Nanobody mutations against a Corynebacterium DUF3107 domain-containing protein

The nanobody covers a patch of this Corynebacterium DUF3107 domain-containing protein made of a helix, the loop that follows it and the edge of a strand. All structures and binding outcomes here are computed predictions, not measurements.

Target sequence: MQIKIGFTHNTRELQITSEKTQDEVLDQVRSFLADTNPAGTLELEGLKGTRHIVLREHVAYVEVGSASQGTVGFL

Starting nanobody: QVQLQQSGGGLVQAGGSLRLSCAASGRTSSIYAMGWFRQAPGKEREFVGGINRSNGRTTYADSVRGRFTISRDDAKATVYLQMNSLKPEDTAVYYCATREITSVGGLVSSKRIWGQGTQVTVSS

Backbone model:
């Protein structure tokens, strides 16, 4: 399952292959993005035990899941 | 859309107190947290404190802990910043802020919403 993270000041995305379910990741991401404290971080595990850490204040969006869920068309 | 309207700033002597207000309007059901930031002349904007809407938990920057208190009135969709024991170093434009979360399918995004800013000046 693929996770894509877009940043507020960077056009390149961080792409992570996760073994977690879509629902698990979505719950984590929603809780993370809801807080106003800019110092907060999100840690996601990728393949082979890799870890990715991002700052809340840098994240613009997170796309989680498969093509079957589709992106709703406000882009 | 969410809009934030601020009030309550002004000039106060060192050691004094001031209370700022931030009233939210529009789609307030999409607000999960409210925060306060400040920006002094020539400095970067810094986080002052925040409140989680669901459980009321507050957090504060070290520079204001023990002097500033955040509270809320959910019926009015308003948060307050009570500033006590004010110092000249607290002089800044104060902003309230929130994040509006949009979640559609697998895409989750947030939009930071700012109030208009309120000048607070602390004279010695």
């Amino acid at each position: 399952m693929q996770i894509k993270i877009g940043f507020t000041h960077n056009t390149r995305e961080l792409q992570i292959t996760s073994e977690k379910t879509q629902d698990e990741v979505l719950d984590q991401v929603r809780s993370f993005l809801a807080d106003t404290n800019p110092a907060g971080t999100l840690e996601l595990e990728g393949l082979k035990g890799t870890r990715h850490i991002v700052l809340r204040e840098h994240v613009a969006y997170v796309e989680v899941g498969s093509a079957s869920q589709g992106t709703v068309g406000f882009l | 859309q969410v809009q934030l309207q601020q009030s309550g700033g002004g000039l106060v002597q060192a050691g004094g107190s001031l209370r700022l207000s931030c009233a939210a309007s529009g789609r307030t059901s999409s607000i999960y947290a409210m925060g306060w930031f400040r920006q002094a002349p020539g400095k970067e904007r810094e986080f002052v404190g925040g409140i989680n809407r669901s459980n009321g938990r507050t957090t504060y920057a070290d520079s204001v802990r023990g002097r500033f208190t955040i509270s809320r009135d959910d019926a009015k969709a308003t948060v307050y910043l009570q500033m006590n024991s004010l110092k000249p170093e607290d002089t800044a434009v104060y902003y309230c802020a929130t994040r509006e979360i949009t979640s559609v399918g697998g895409l989750v995004s947030s939009k930071r919403i700012w109030g208009q800013g309120t000048q607070v000046t602390v004279s010695s």

Numbering runs sequentially along each chain, without an antibody scheme. Initially, the binder's CDR3 pairs with target strand residues A60, V62 and V64, while framework residues F37 and F47 rest on the target loop around P38. Each candidate is made from, and compared with, the current lead, which at first is the starting nanobody.

1. Q: Binder A33, in CDR1, only grazes target A34, D35 and T36. In the model, does A33Y tighten or loosen the complex?

A: Neither; the modelled complex is about as stable. The tyrosine lies against target A34 and D35, and binder R99 meets A34, but this extra contact seems to add little. The mutation is not kept.

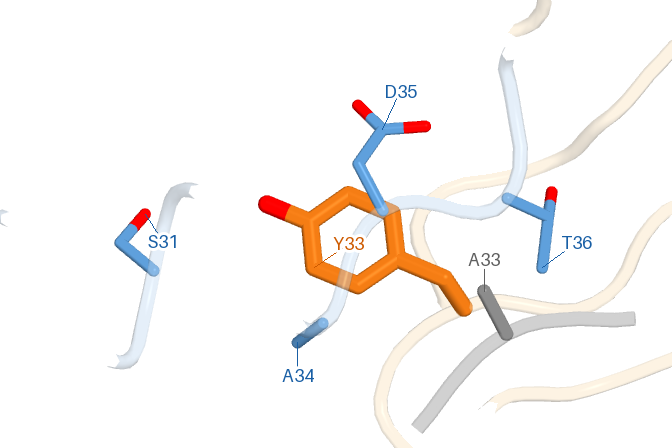
A33Y near target A34, D35 and T36, with the old side chain gray, the new one orange and target residues blue. The close-ups each come from a single predicted structure, whose polar contacts are dashed; the text goes by what most predictions agree on, which may be fewer bonds.

2. Q: Binder L107, in CDR3, rests on target Y61 and E63. What is the predicted effect of L107I on binding?

A: Neutral. Isoleucine, similarly sized and hydrophobic, covers the same residues. Binder S103 and V108 lose their contacts with target R30 at no evident cost. The current lead stays.

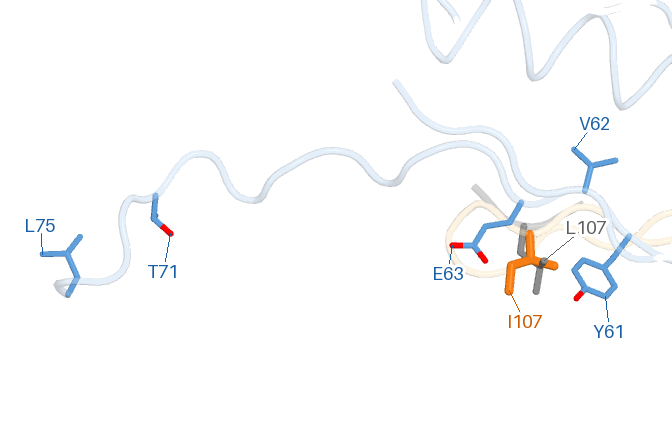
L107I beside target Y61, V62 and E63.

3. Q: Binder G35, in CDR1, brushes target T36. How is G35A predicted to affect complex formation?

A: It is predicted to leave it essentially unaffected. The new methyl group and binder A33 settle against target T36, while binder F37 leaves target P38, possibly an even trade. G35 is retained.

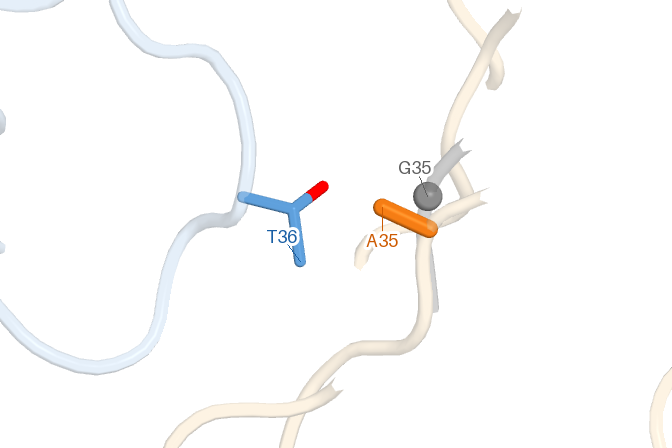
G35A beside target T36.

4. Q: Binder Y32, in CDR1, leans on target A34. Does Y32R strengthen or weaken the modelled complex?

A: It strengthens it, by prediction. Arginine keeps the A34 contact and adds a hydrogen bond to target S31. A long, flexible side chain with a polar tip probably suits this partly polar helix face. Y32R enters the current lead.

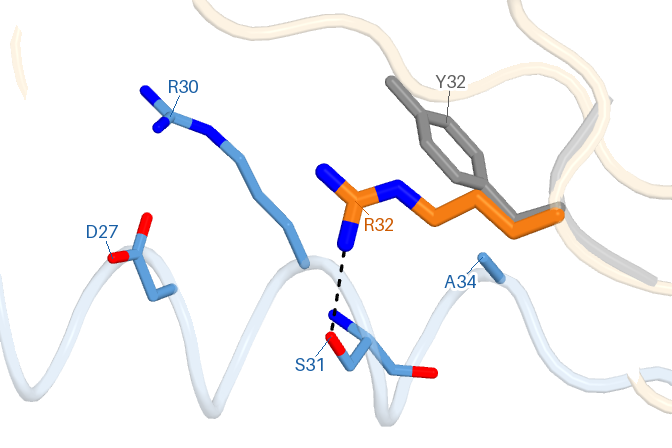
Y32R near target D27, R30, S31 and A34, with the two designs overlaid.

5. Q: Binder V108, in CDR3, touches target V29 and L33 and makes a backbone hydrogen bond with V62. Would V108H be a stronger or weaker predicted binder?

A: Much stronger, it seems. Histidine keeps the backbone bond and lies against target L26 and V64, so its larger ring may fill the space between helix and strand better. Binder R32 also gains a salt bridge to target D27, and I101 meets target R30. Binder S103 loses its hydrogen bond to R30, and R99 comes close to the like-charged target R56. V108H is carried forward.

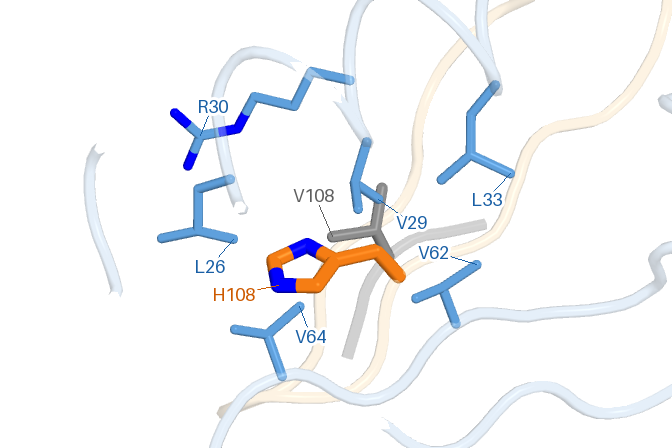
V108H among target L26, V29, L33, V62 and V64.

6. Q: Binder G106, in CDR3, pairs its backbone with target V64. In the model, does G106K tighten or loosen the complex?

A: It loosens the modelled complex greatly, leaving no reliable binding arrangement. Lysine may disturb CDR3 in this particular sequence, but there are no contacts to show why. The mutation is dropped.

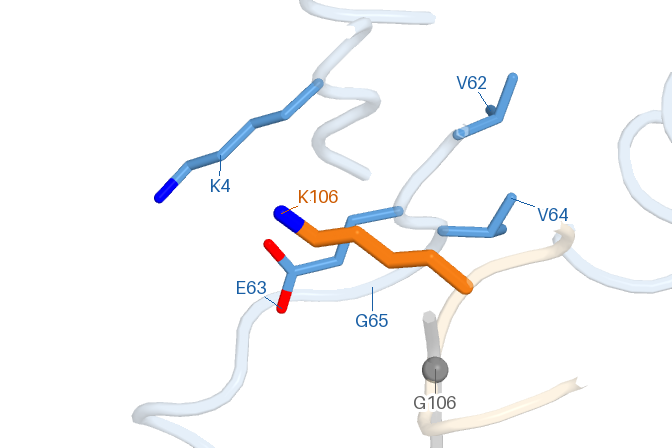
G106K near target E63, V64 and G65, with the two designs overlaid.

7. Q: Binder M34 and G35 graze target T36, G106 bonds to V64, and L107 covers Y61 and E63. What is the predicted effect of M34V/G35P/G106Q/L107A on binding?

A: Strongly negative. The model cannot place this candidate with confidence. Proline could distort the backbone and alanine offers Y61 less surface, but no single mutation can be blamed. None is kept.

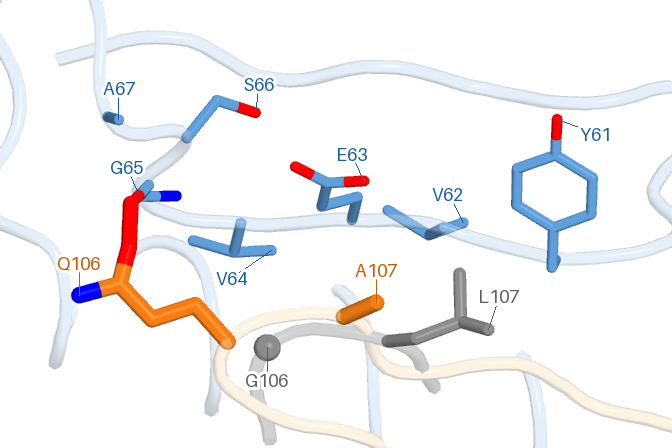
G106Q/L107A along the target strand from Y61 to G65.

8. Q: Binder G35 lies just within reach of target T36. What does the model predict for complex formation with G35R?

A: It is predicted to be heavily disfavoured, with no dependable docking. Since alanine was tolerated, the likely problem is too little room for a long, charged side chain. The current lead stands.

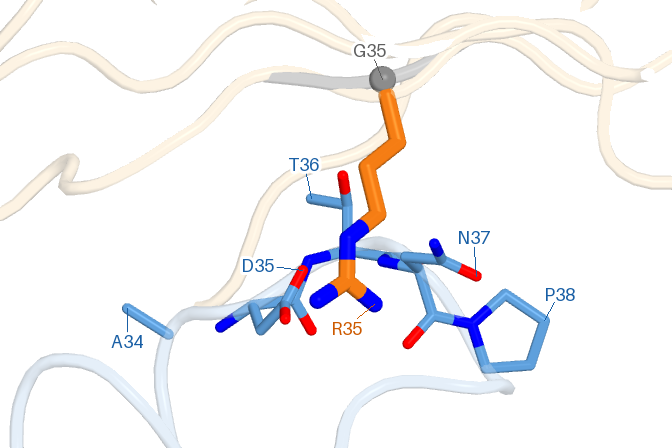
G35R near target D35, T36 and N37, with the two designs overlaid.

9. Q: Binder S29 has no steady target contact, while R32 engages target D27, R30, S31 and A34. Binder L107 covers Y61 and E63, and S110 hydrogen-bonds to R56 and the L33 backbone. Does S29F/R32Y/L107R/S110G strengthen or weaken the modelled complex?

A: It weakens it, by prediction. Binder F29 finds no partner, Y32 keeps only A34, and G110 hardly reaches L33. R107 forms salt bridges with target E13 and E63, but the polar contacts lost at 32 and 110 plausibly outweigh them. The set is discarded.

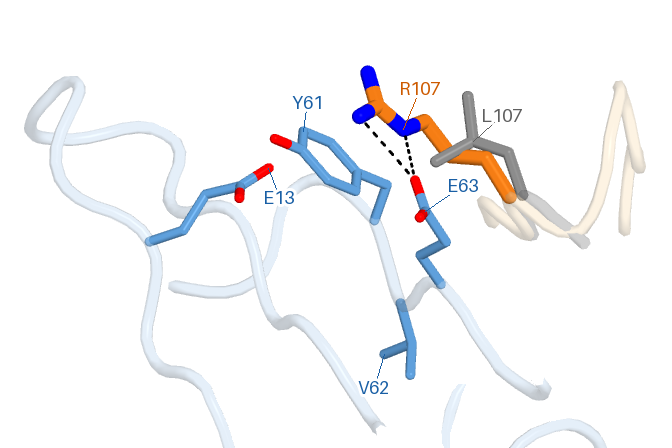
L107R beside target E13, Y61 and E63.

10. Q: Binder R99, in CDR3, hydrogen-bonds to the backbone of target D35 and touches A34 and the like-charged R56. Would R99N be a stronger or weaker predicted binder?

A: Neither; it seems equivalent. Asparagine removes the charge conflict, keeps A34 and bonds to the backbones of target L33 and D35. Binder R112 gains a bond to the target T36 backbone, but R32 loses its salt bridge to D27, perhaps cancelling the benefit. The current lead is unchanged.

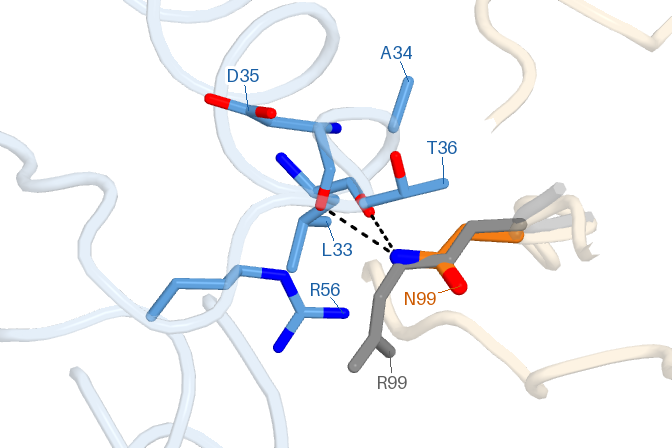
R99N near target L33, A34, D35 and R56.

11. Q: Binder S110, in CDR3, nestles against target L33, hydrogen-bonding to its backbone and to R56. In the model, does S110R tighten or loosen the complex?

A: It loosens the modelled complex sharply, and no trustworthy arrangement emerges. Arginine is probably too bulky for this spot and would bring positive charge close to target R56. Serine stays.

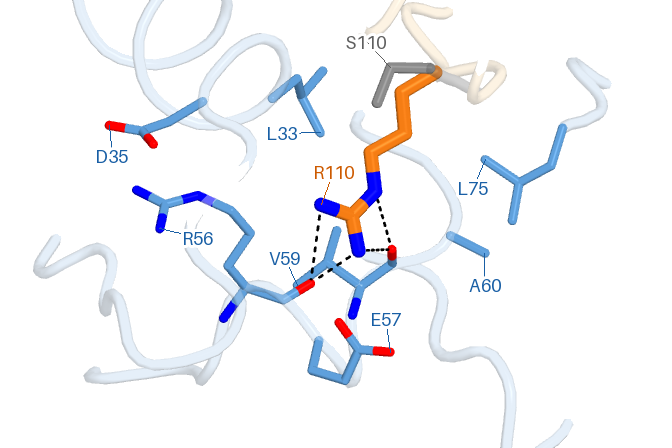
S110R near target L33, D35, R56 and E57.

12. Q: Binder G106 and L107 lie along the target strand, S110 holds target L33 and R56, and R112 skims T36. What is the predicted effect of G106R/L107T/S110G/R112K on binding?

A: Very negative, with the binder's placement uncertain. Losing the serine hydroxyl and replacing G106 are both plausible causes, though this candidate cannot separate them. Nothing is carried forward.

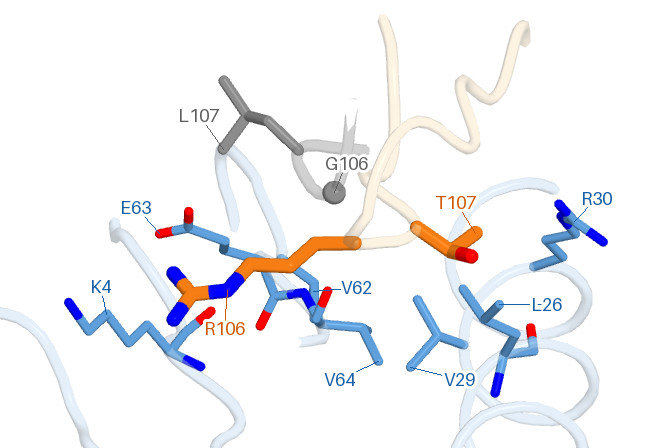
G106R/L107T near target V62, E63 and V64, with the two designs overlaid.

13. Q: Binder L107 sits against target Y61 and E63. How is L107R alone predicted to affect complex formation?

A: It is predicted to make little difference. Arginine keeps Y61 and forms salt bridges with target E13 and E63, while binder H108 loses contact with target V64. Exposed salt bridges often gain little because water competes for the charges, which may apply here. Leucine remains.

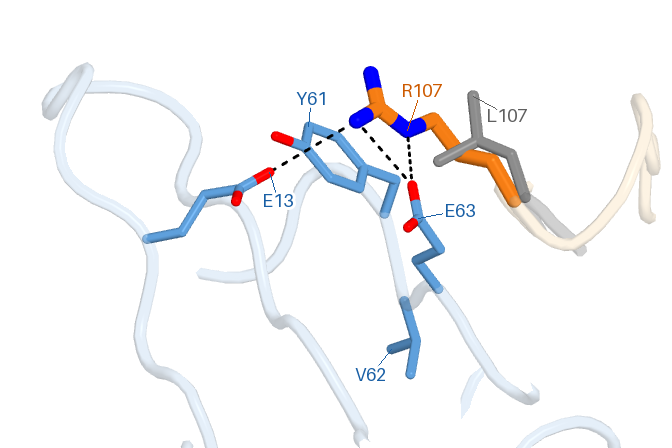
L107R with target E13, Y61 and E63.

14. Q: Binder S110 makes hydrogen bonds to target R56 and the L33 backbone. Does S110A strengthen or weaken the modelled complex?

A: It weakens it, by prediction. Alanine still touches L33 but makes neither hydrogen bond, and binder R32 loses its bonds to target D27 and S31. Because only a hydroxyl is removed, that group appears to help seat the binder. S110A is not kept.

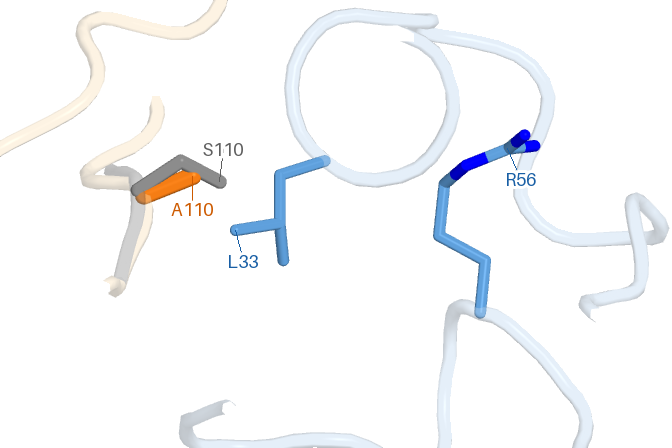
S110A beside target L33 and R56.

15. Q: Binder N52, in CDR2, has no steady target contact. R99 touches target A34, D35 and R56, G106 pairs with V64, and L107 covers Y61 and E63. Would N52M/R99N/G106K/L107R be a stronger or weaker predicted binder?

A: Stronger, it seems. Binder M52 reaches target D35, and N99 bonds to the L33 and D35 backbones. K106 keeps the V64 pairing and touches G65, while R107 bridges to E13 and E63. Individually, R99N and L107R were neutral, G106K was very unfavourable and N52M is untested. The gain therefore belongs to the combination, and the contacts do not explain why lysine is now tolerated. This candidate becomes the current lead.

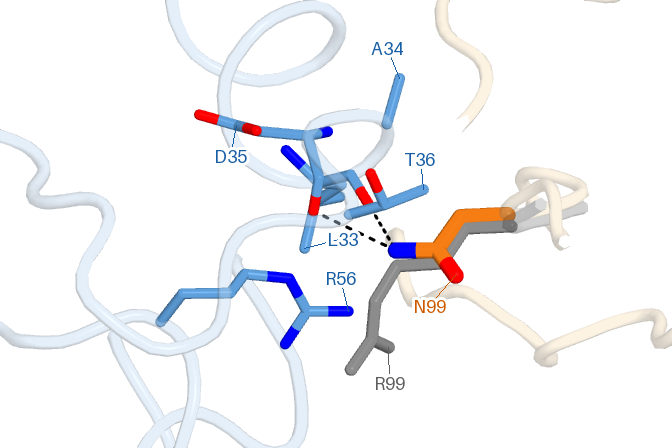
R99N with target L33, A34, D35 and R56.

16. Q: Binder M52 touches target D35, T59 grazes N37, I101 rests on R30, and R107 bridges to E13 and E63. In the model, does M52V/T59S/I101L/R107D tighten or loosen the complex?

A: It loosens the modelled complex severely, leaving no credible docking. Aspartate at 107 would face the target's glutamates, so repulsion is a likely contributor, although the other mutations may share responsibility. The current lead stays.

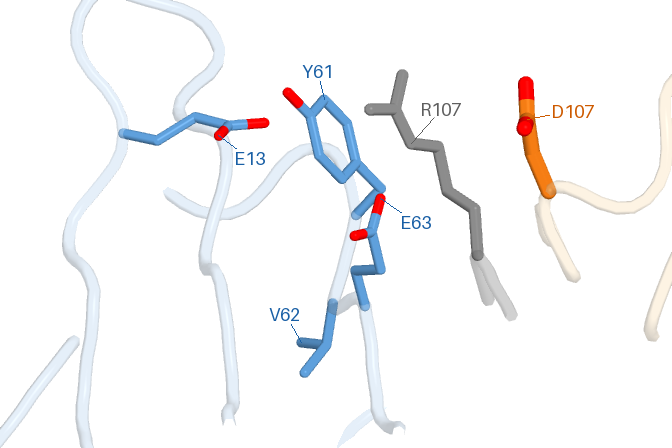
R107D near target E13, Y61 and E63, with the two designs overlaid.

17. Q: Binder N99 touches target A34 and hydrogen-bonds to the L33 and D35 backbones. What is the predicted effect of N99M on binding?

A: Strongly negative; the model settles on no reliable arrangement. Arginine and asparagine can both donate side-chain hydrogen bonds to the backbone where the target helix ends. Methionine cannot, which probably explains the loss. Asparagine is retained.

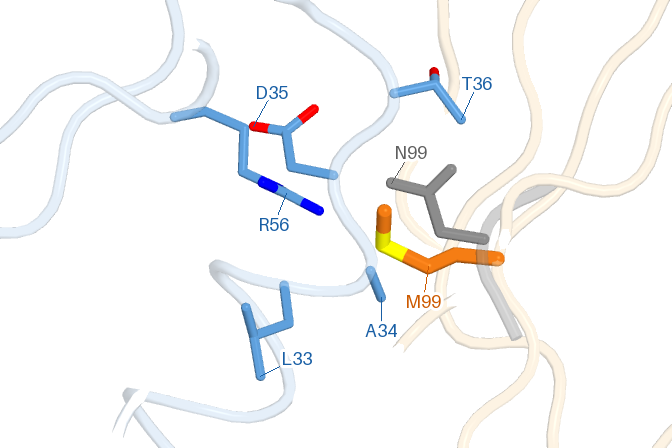
N99M near target L33, A34 and D35, with the two designs overlaid.

18. Q: Binder G35 and A97 skim target T36, K106 contacts V64 and G65, and S109 rests on Y61. What does the model predict for complex formation with G35L/A97P/K106R/S109L?

A: It is predicted to be strongly disfavoured, with no convincing placement. Leucine may crowd position 35, and proline may distort the base of CDR3, but the effects cannot be separated. The set is not adopted.

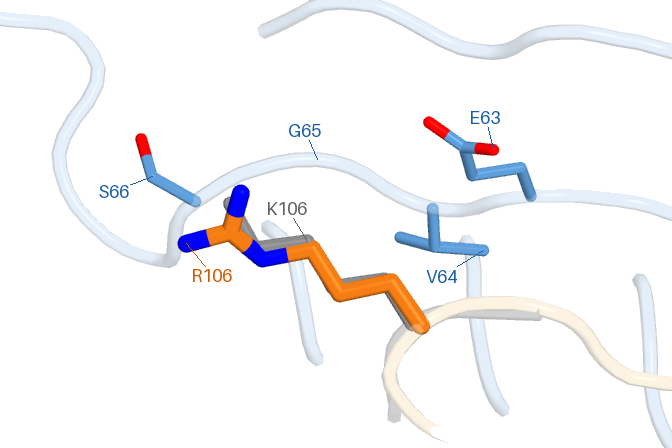
K106R near target E63, V64, G65 and S66.

The best design overall is candidate 15, carrying Y32R/N52M/R99N/G106K/L107R/V108H. It has a confidently modelled interface and is predicted to bind far better than the starting nanobody.

Final sequence: QVQLQQSGGGLVQAGGSLRLSCAASGRTSSIRAMGWFRQAPGKEREFVGGIMRSNGRTTYADSVRGRFTISRDDAKATVYLQMNSLKPEDTAVYYCATNEITSVGKRHSSKRIWGQGTQVTVSS

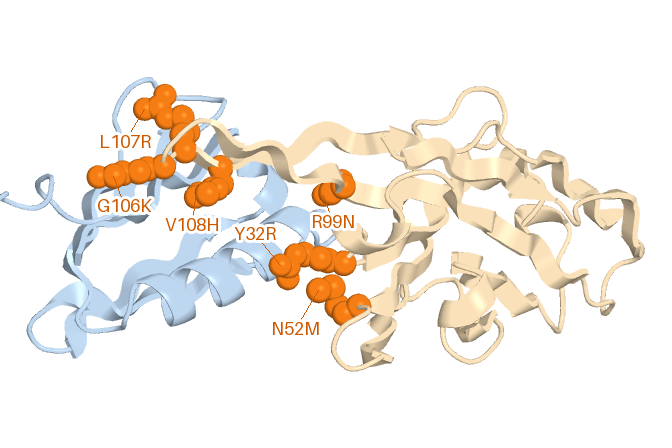
The whole final complex, with the target pale blue, the binder pale orange and side chains that differ from the start as orange spheres.

Against this target, the predictions favour a CDR3 whose backbone pairs with target V62 and V64, with histidine at binder 108 reaching target L26. They favour a small hydroxyl side chain at binder 110 for target L33 and R56, and a hydrogen-bond donor at 99 for the backbone around D35. Arginine is preferred to tyrosine at binder 32, against target R30 and A34, although its D27 salt bridge is absent from the final model. Binder F37 and F47 cover the target loop, and I101 rests on R30.

Binder 107, over target Y61, accepts leucine, isoleucine or arginine. M52 and K106 are supported only within their combination. The predictions argue against bulk at binder 35 or 110, losing the hydroxyl at 110, a nonpolar side chain at 99, lysine at 106 on its own and, less certainly, negative charge facing target E13 and E63.